The target was the reductase component of a bacterial p-hydroxyphenylacetate 3-hydroxylase.

Target sequence: MGYPALKEEGSAACLDPRAFRDALGRFTTGVTVVTTGARGHRSGVTVNSFSSLSLDPPLVLWSLARSSSSHAAFAEATHFAVHVLAEDQEALARQFARSGIDRFAGIAVAEGPGGLPVLPDAAARFECRTLCRHWGGDHVIFVGQVEAFSLAADRRPLIFHAGTMCRLAAPAAYSAGQ

Starting minibinder sequence: MTPEEFLAELEVEDPRARDAVREFIERAEEQGLEVTLSAVREFYEIYRDNGAGPQFGLLISIALTILAEENAAQ

Predicted starting complex, target first:
């Protein structure tokens, strides 16, 4: 190796899944709920695989496990909505990760174009047309072209880092004039 | 109940799922949480429904939060 190792090492040839996930967890993400379908056939799933991709055209991506109960719905979907959850929406993150329940229960779900399920009060939302799907090993990568988006600038995002949901620190008091 | 007793009760046979459940129990114990069969079952169902991979950290965190809330309500 022509450069110093960090403190802990791993090898893909002898993958230690926990060590690998710990390394991946050093990269902080938001938390999202992705929805698709229409009234009577709605699906939604909590993921933290969301990423920006392109400004021109406006693209985003996310990935979903092939084993997910929602996989067939998203594989057939022409549209999906990505909801960047706010810091007070951890319960929503849990609801859309749970199995064997109506994930939409108790939510004031609105309908976007074509009946796309839209959740309330997110920090941001991206309404997307499914552009393409790519093999991602045990996941499928979904690329979406953003057709509409909205932002609740006063809503701080829910954060995921190192195995913990957390909140952004309070904005630092701006001390440049002190 | 030991991790092997939980795995036997839930009939978890897939080696990857067994390792995932062991990790959930281990992390719950590291946080001082009392592990219940219902919590292990819920984690296993979340794992089966959502799979492994880069989201596993998020999924196990969700399951641990659910368990922590249950522990606090007792």
């Amino acid at each position: 190796m022509g450069y110093p190792a960090l403190k802990e090492e791993g090898s893909a040839a002898c993958l230690d899944p926990r060590a690998f996930r710990d390394a991946l967890g050093r990269f902080t993400t938001g938390v999202t709920v992705v929805t698709t379908g229409a009234r009577g056939h709605r699906s939604g799933v909590t993921v933290n695989s969301f990423s920006s991709l392109s400004l021109d055209p406006p693209l985003v991506l996310w990935s979903l496990a092939r084993s997910s109960s929602s996989h067939a719905a998203f594989a057939e979907a022409t549209h999906f909505a990505v909801h960047v959850l706010a810091e007070d929406q951890e319960a929503l993150a849990r609801q859309f990760a749970r199995s064997g329940i109506d994930r939409f229960a108790g939510i004031a779900v609105a309908e976007g174009p074509g009946g796309l399920p839209v959740l309330p009060d997110a920090a941001a939302r991206f309404e997307c047309r499914t552009l393409c799907r790519h093999w991602g090993g045990d996941h499928v990568i979904f690329v979406g072209q953003v057709e509409a988006f909205s932002l609740a600038a006063d809503r701080r995002p829910l954060i995921f880092h190192a195995g913990t949901m957390c909140r952004l620190a309070a904005p630092a008091a701006y001390s440049a004039g002190q | 109940m030991t991790p092997e007793e939980f795995l036997a009760e839930l009939e978890v046979e897939d080696p990857r799922a067994r390792d995932a459940v062991r990790e959930f129990i281990e992390r719950a114990e590291e946080q001082g949480l009392e592990v219940t069969l219902s919590a292990v079952r819920e984690f296993y169902e979340i794992y089966r429904d959502n799979g492994a991979g880069p989201q596993f950290g998020l999924l196990i965190s969700i399951a641990l939060t659910i368990l922590a809330e249950e522990n606090a309500a007792q």

All structures here were predicted, and every outcome came from comparing computed interfaces, not from measurement.

## Variant 1: R27E

The mutation R27E reversed a charge in helix 2 of the binder, where Arg27 lay against the target's Arg18 and brought like charges together. Given R27E, the variant was expected to roughly equal the starting design in binding the target.

Glu27 found no lasting partner. The binder also lost the salt bridge from its Glu30 to Arg18 and the hydrogen bond from its Ser61 to the backbone of target Gly163. These losses may have offset any relief from repulsion. The starting design remained the baseline.

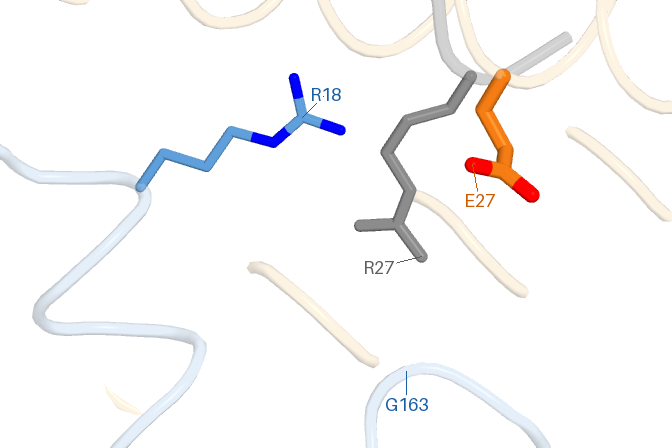
R27E is shown with the old side chain in gray, the new one in orange, and target residues Arg18 and Gly163 in blue. The close-ups each come from a single predicted structure, whose polar contacts are dashed; the discussion ignores those that don't recur across predictions.

## Variant 2: R16E

Arg16, also in binder helix 2, had no consistent contact with the target. Binding was evaluated for its replacement by glutamate, which was predicted to help.

Glu16 had no consistent contact either. Elsewhere, the binder's Arg27 no longer lay against target Arg18, and its Glu30 lost the salt bridge to that residue. The contacts did not clearly explain the gain, though a more negative binder may have suited this arginine-rich site at longer range. R16E was carried forward into the baseline.

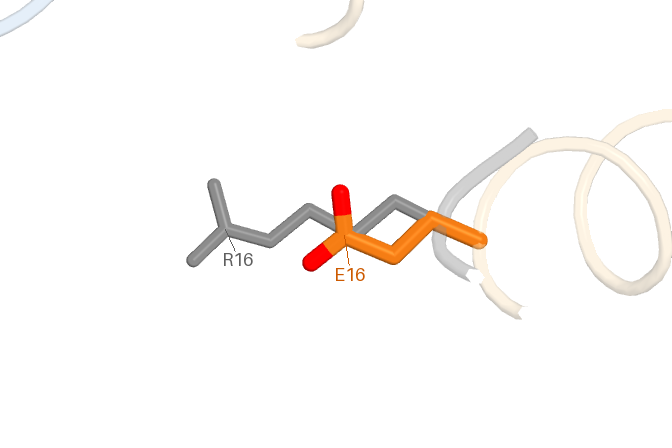
R16E is shown with no target residue near enough to be drawn.

## Variant 3: I66L

Next, I66L was examined in binder helix 4, where Ile66 rested against the target's Arg94 and Arg98. Predicted binding was essentially unaffected.

Leu66 touched the same arginines, while the binder's Arg27 again came near the like charge of target Arg18. Leucine and isoleucine differ only in branching, and either could probably cover the nonpolar stems of these arginines. The baseline kept Ile66.

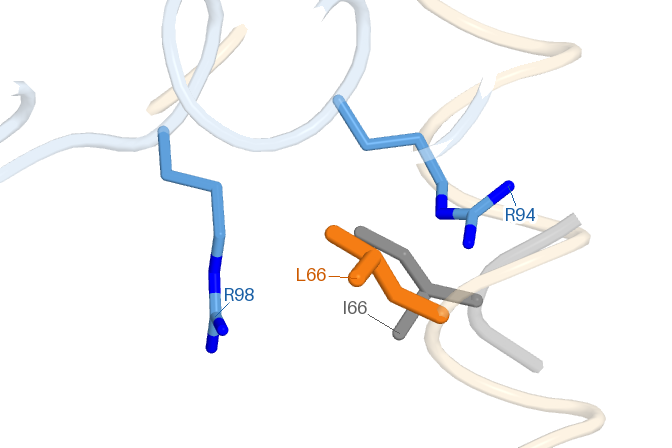
I66L is shown beside target residues Arg94 and Arg98.

## Variant 4: F56D

F56D put a small acidic residue in binder helix 4, where Phe56 had leaned on the target's Arg21. Against the baseline, it won on predicted binding by a wide margin.

Asp56 still lay against Arg21, but no salt bridge appeared despite the opposite charges. In binder helix 3, Asp49 gained a hydrogen bond to target Ser99, and Asn50 settled against target Ala97. The binder's Ile62 lost contact with target Met165. A polar side chain probably suited the charged surroundings better than a bulky aromatic ring, and may have let the binder seat itself differently. F56D joined R16E in the baseline.

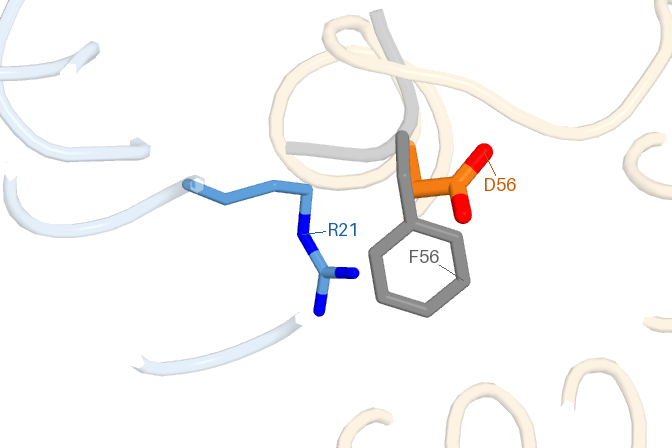
F56D is shown beside target residue Arg21.

## Variant 5: N50Q

N50Q lengthened an amide side chain in binder helix 3, where Asn50 touched the target's Ala97 and hydrogen-bonded to its backbone. With this mutation, the variant was expected to bind about as well as the baseline.

Gln50 gave up those contacts and only grazed the target around Val45 to Val47, Leu64, Ala65 and Ser68. The binder's Asp49 lost its hydrogen bond to Ser99. Meanwhile, target Met165 gained a backbone hydrogen bond with binder Ser61 and renewed contact with binder Ile62. Gains and losses plausibly cancelled, and Asn50 was retained.

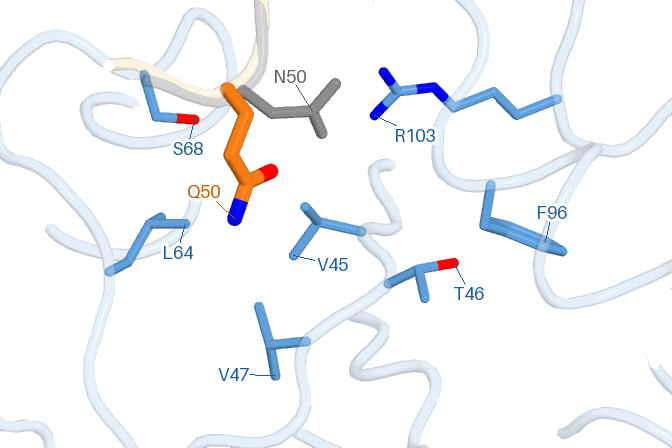
N50Q is shown among target residues Val45, Thr46, Val47, Leu64, Ser68, Phe96 and Arg103.

## Variant 6: D56Y

D56Y replaced the binder's Asp56, which lay against target Arg21, with tyrosine. When binding was evaluated, the mutation was predicted to hurt it.

Tyr56 kept the contact with Arg21. The binder's Asp49 lost its hydrogen bond to Ser99, and its Ile62 touched Met165 again, much as when phenylalanine occupied position 56. The resemblance suggested that a large aromatic ring fitted poorly here even with a polar hydroxyl group. Asp56 stayed in the baseline.

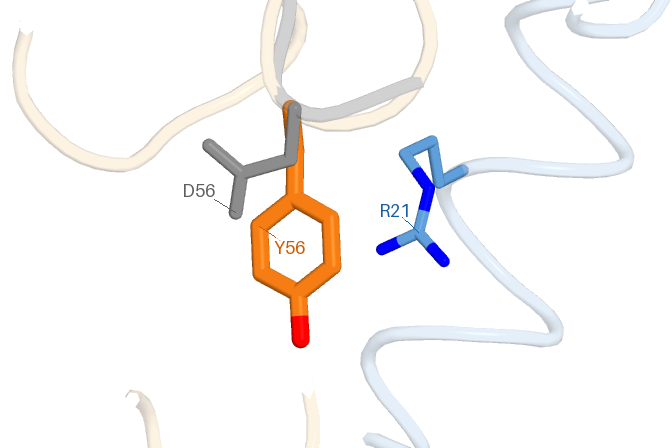
D56Y is shown next to target residue Arg21.

## Variant 7: I66P

Here proline was examined in place of the binder's Ile66, which in this baseline touched target Arg98. Modelled binding was greatly diminished.

Pro66 touched target Arg94 instead. That arginine lost both its packing with binder Thr65 and its salt bridge with binder Glu69. Proline lacks the backbone amide hydrogen that a helix uses for its internal bonds, so it probably distorted helix 4 and displaced its neighbours. Leucine, which is comfortable in helices, had caused no such trouble. The mutation was dropped.

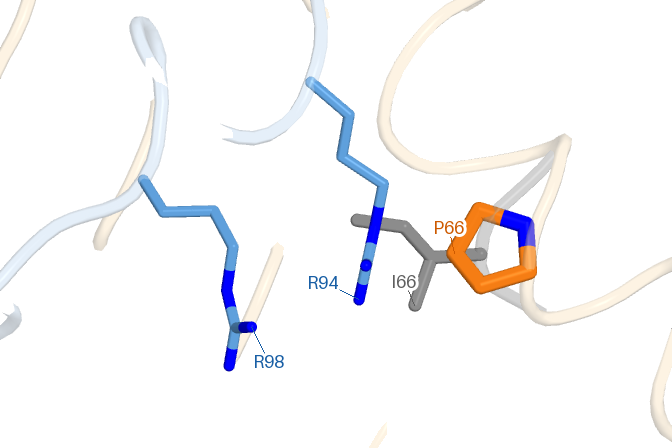
I66P is shown with target residues Arg94 and Arg98.

## Variant 8: T65S

T65S removed a methyl group from Thr65 in binder helix 4, a residue that hydrogen-bonded to target Glu90 and rested on target Arg94. Compared with the baseline, it came out ahead on predicted binding.

Ser65 preserved both interactions and added a hydrogen bond to Arg94. In the same helix, Ser61 bonded to the backbone of target Met165, and Ile62 reached target Thr46. The binder's Glu23 also came near the like charge of target Asp22. Losing the methyl group may have freed the hydroxyl to orient better and let the helix sit more snugly. The baseline now carried R16E, F56D and T65S.

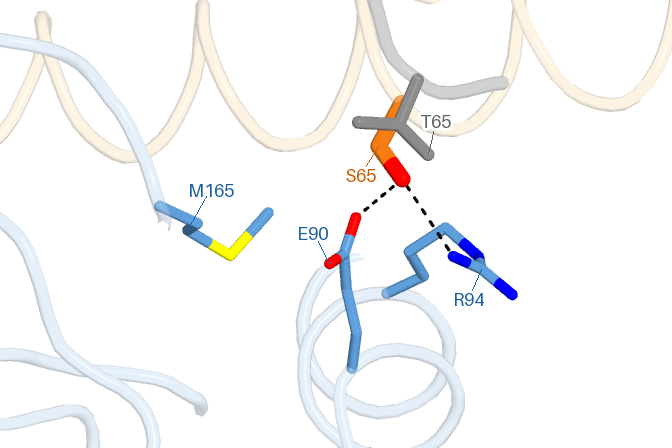
T65S is shown with target residues Glu90, Arg94 and Met165.

## Variant 9: S61Y

S61Y greatly enlarged Ser61 in binder helix 4, which hydrogen-bonded to the backbone of target Met165. Given this mutation, the variant was expected to fall short of the baseline in binding.

Tyr61 hydrogen-bonded to the target's Glu90 and pressed against Glu90, Phe160, Thr164 and Met165. However, the backbone bond disappeared, as did the contacts of binder Ile46 with target Ala97 and binder Leu58 with target Met165. The ring probably made its own contacts at the cost of close packing elsewhere. Ser61 was kept.

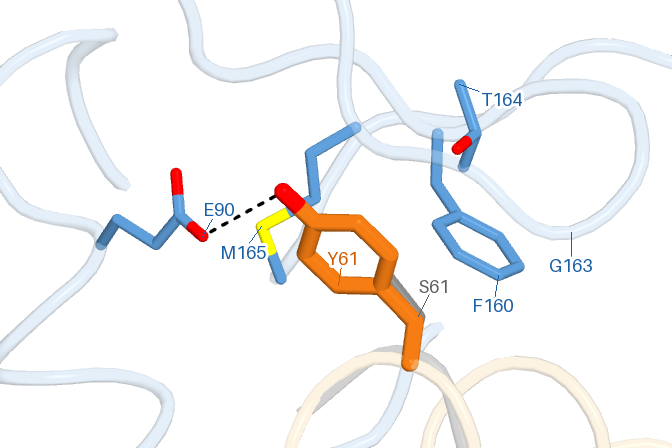
S61Y is shown among target residues Glu90, Phe160, Gly163, Thr164 and Met165.

## Variant 10: G57F

Gly57 in binder helix 4 only brushed the target's Arg21, Phe160 and Gly163. Binding was evaluated with phenylalanine in its place, and was predicted to suffer badly.

Phe57 packed against those residues and target Asp22, while the neighbouring binder residue Leu58 lost contact with Met165. Glycine's lack of a side chain likely allowed the helix to approach closely, and a ring in that space may have acted as a wedge. The baseline was unchanged.

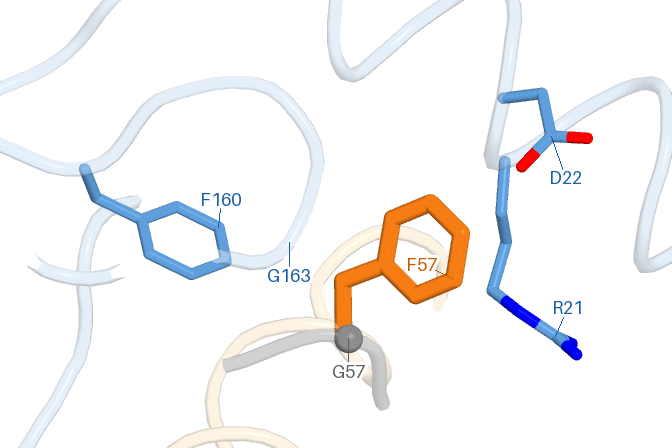
G57F is shown with target residues Arg21, Asp22, Phe160 and Gly163.

## Variant 11: D49L

D49L was examined in binder helix 3. Asp49 formed a salt bridge with target Arg103, hydrogen-bonded to target Ser69 and Ser99, and lay against Ser99. Its backbone also bonded to that of Ser69. Computed binding was sharply diminished by the mutation.

Leu49 still bonded to Ser69 through its backbone and touched both serines, but its side chain could form neither hydrogen bonds nor a salt bridge. A new hydrogen bond from binder Asn50 to Arg103 apparently did not compensate. This polar patch seemed to need the carboxylate, for which similar bulk was no substitute. Asp49 was retained.

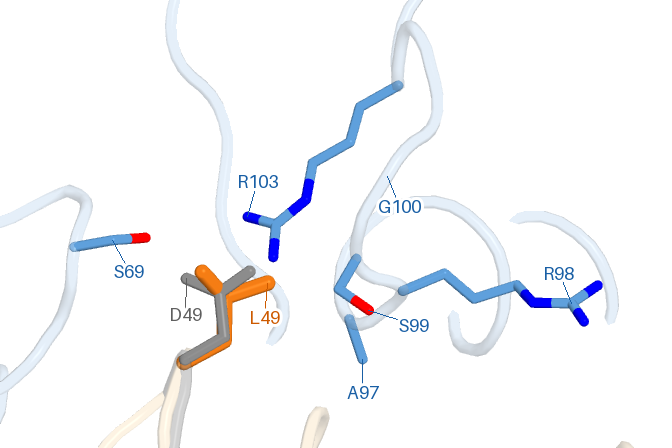
D49L is shown among target residues Ser69, Ala97, Arg98, Ser99, Gly100 and Arg103.

## Variant 12: L58K

L58K introduced a positive charge in binder helix 4, where Leu58 nestled among the target's Val31, Val47, Asn48, Phe160 and Met165. Against the baseline, it lost heavily on predicted binding.

Lys58 hydrogen-bonded to the backbone of target Thr46 and still touched Val47, Asn48 and Phe160, but no longer Val31 or Met165. The binder's Ile46, Gln55 and Ile62 also lost packing contacts, although its Ser61 gained a bond to the backbone of target Gly163. Burying a charge in this largely hydrophobic pocket probably cost far more than the new hydrogen bonds returned. Leu58 stayed.

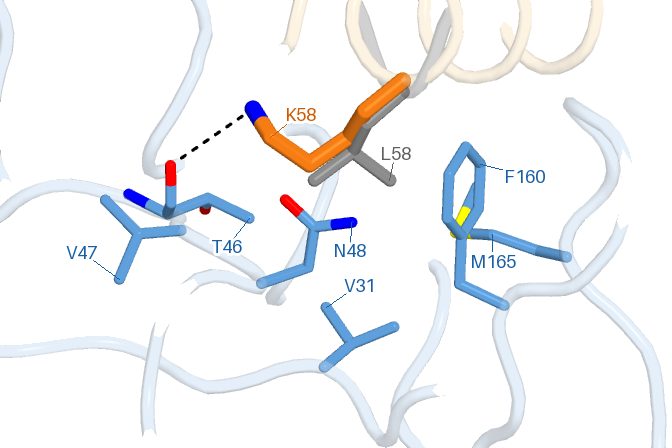
L58K is shown among target residues Val31, Thr46, Val47, Asn48, Phe160 and Met165.

## Variant 13: E23K

E23K reversed the charge of Glu23 in binder helix 2. This glutamate lay against target Arg18, formed salt bridges with Arg18 and Arg21, and sat near the negative Asp22. With lysine there, the variant was expected to bind less well than the baseline.

Lys23 formed a salt bridge with Asp22 but lost the interactions with both arginines. Pairing with the arginines was probably worth more than turning the nearby repulsion into an attraction. The baseline kept Glu23.

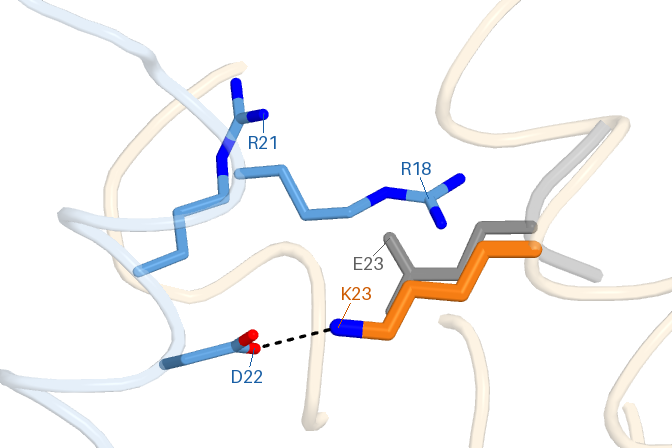
E23K is shown with target residues Arg18, Arg21 and Asp22.

## Variant 14: I62T

Ile62 in binder helix 4 touched the target's Thr46, Arg94, Ala97 and Met165. Binding was evaluated for I62T, which was predicted to hurt it severely.

Thr62 reached only Arg94. Packing was also lost between binder Leu58 and Met165, and between binder Glu69 and Arg94. Threonine is branched like isoleucine but shorter and more polar, so it likely left a mostly nonpolar space underfilled. The mutation was not carried forward.

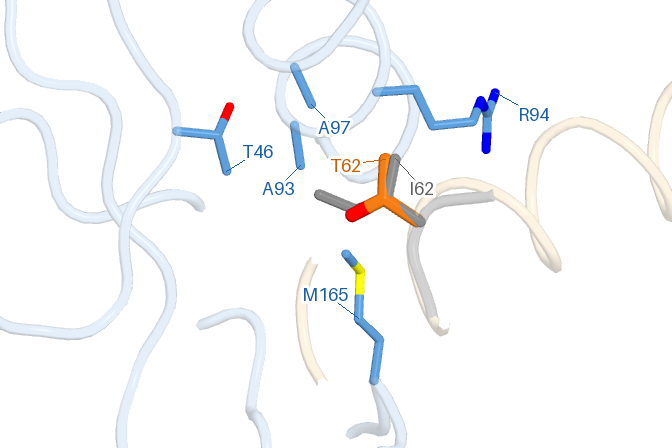
I62T is shown among target residues Thr46, Ala93, Arg94, Ala97 and Met165.

## Variant 15: D56Q

Here neutral glutamine was examined in place of the binder's Asp56, which rested against target Arg21. Predicted binding was about the same as for the baseline.

Gln56 also rested against Arg21. The binder's Ser61 lost its bond to the Met165 backbone, and its Glu23 was no longer close to target Asp22. Since glutamine matched aspartate, whereas phenylalanine and tyrosine fared worse, a polar, nonaromatic side chain seemed to matter more here than a negative charge. Asp56 was kept.

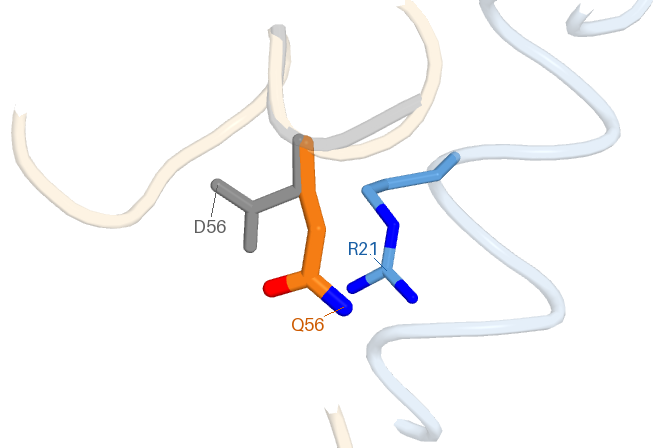
D56Q is shown beside target residue Arg21.

## The best design and what the predictions favored

The best design overall carried R16E, F56D and T65S. It was predicted to bind far better than the starting design, and its interface was modelled with confidence.

Final sequence: MTPEEFLAELEVEDPEARDAVREFIERAEEQGLEVTLSAVREFYEIYRDNGAGPQDGLLISIALSILAEENAAQ

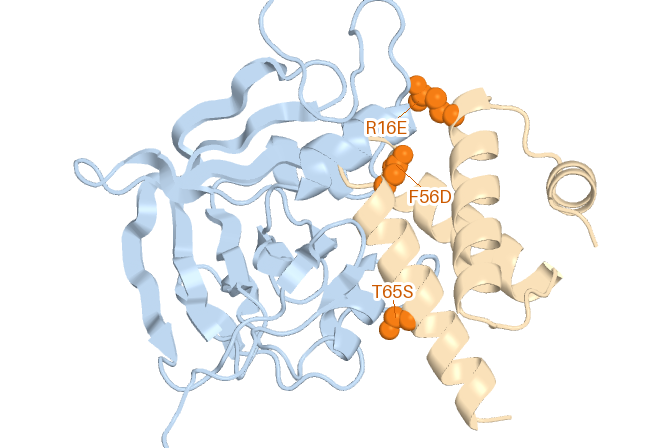
The whole final complex is shown with the target in pale blue, the binder in pale orange, and the side chains that differ from the start as orange spheres.

The predictions favored a closely fitted hydrophobic center on binder helix 4. Leu58 filled the pocket lined by the target's Val31, Val47, Phe160 and Met165, and Ile62 lay between target Thr46, Arg94, Ala97 and Met165. Around this center, small residues were preferred: glycine at binder position 57 and serine at 61 and 65. Position 56 did best with a polar, nonaromatic residue, either aspartate or glutamine, and position 66 accepted isoleucine or leucine.

Farther out, the predictions favored acidic side chains facing the target's arginines. The clearest case was binder Asp49, paired with target Arg103, Ser69 and Ser99, followed by binder Glu23 with target Arg18 and Arg21. The binder's Glu26, Glu42 and Glu69 formed further salt bridges with Arg18, Arg98 and Arg94, respectively, although no variant tested them. Glutamate was also preferred to arginine at position 16, outside the contact surface, but offered no advantage at 27.

The changes to avoid, according to these predictions, were aromatic rings at binder positions 56, 57 and 61, a buried charge at 58, a smaller polar residue at 62, proline at 66, and replacement of the acids at 49 and 23 by a nonpolar and a positive residue, respectively.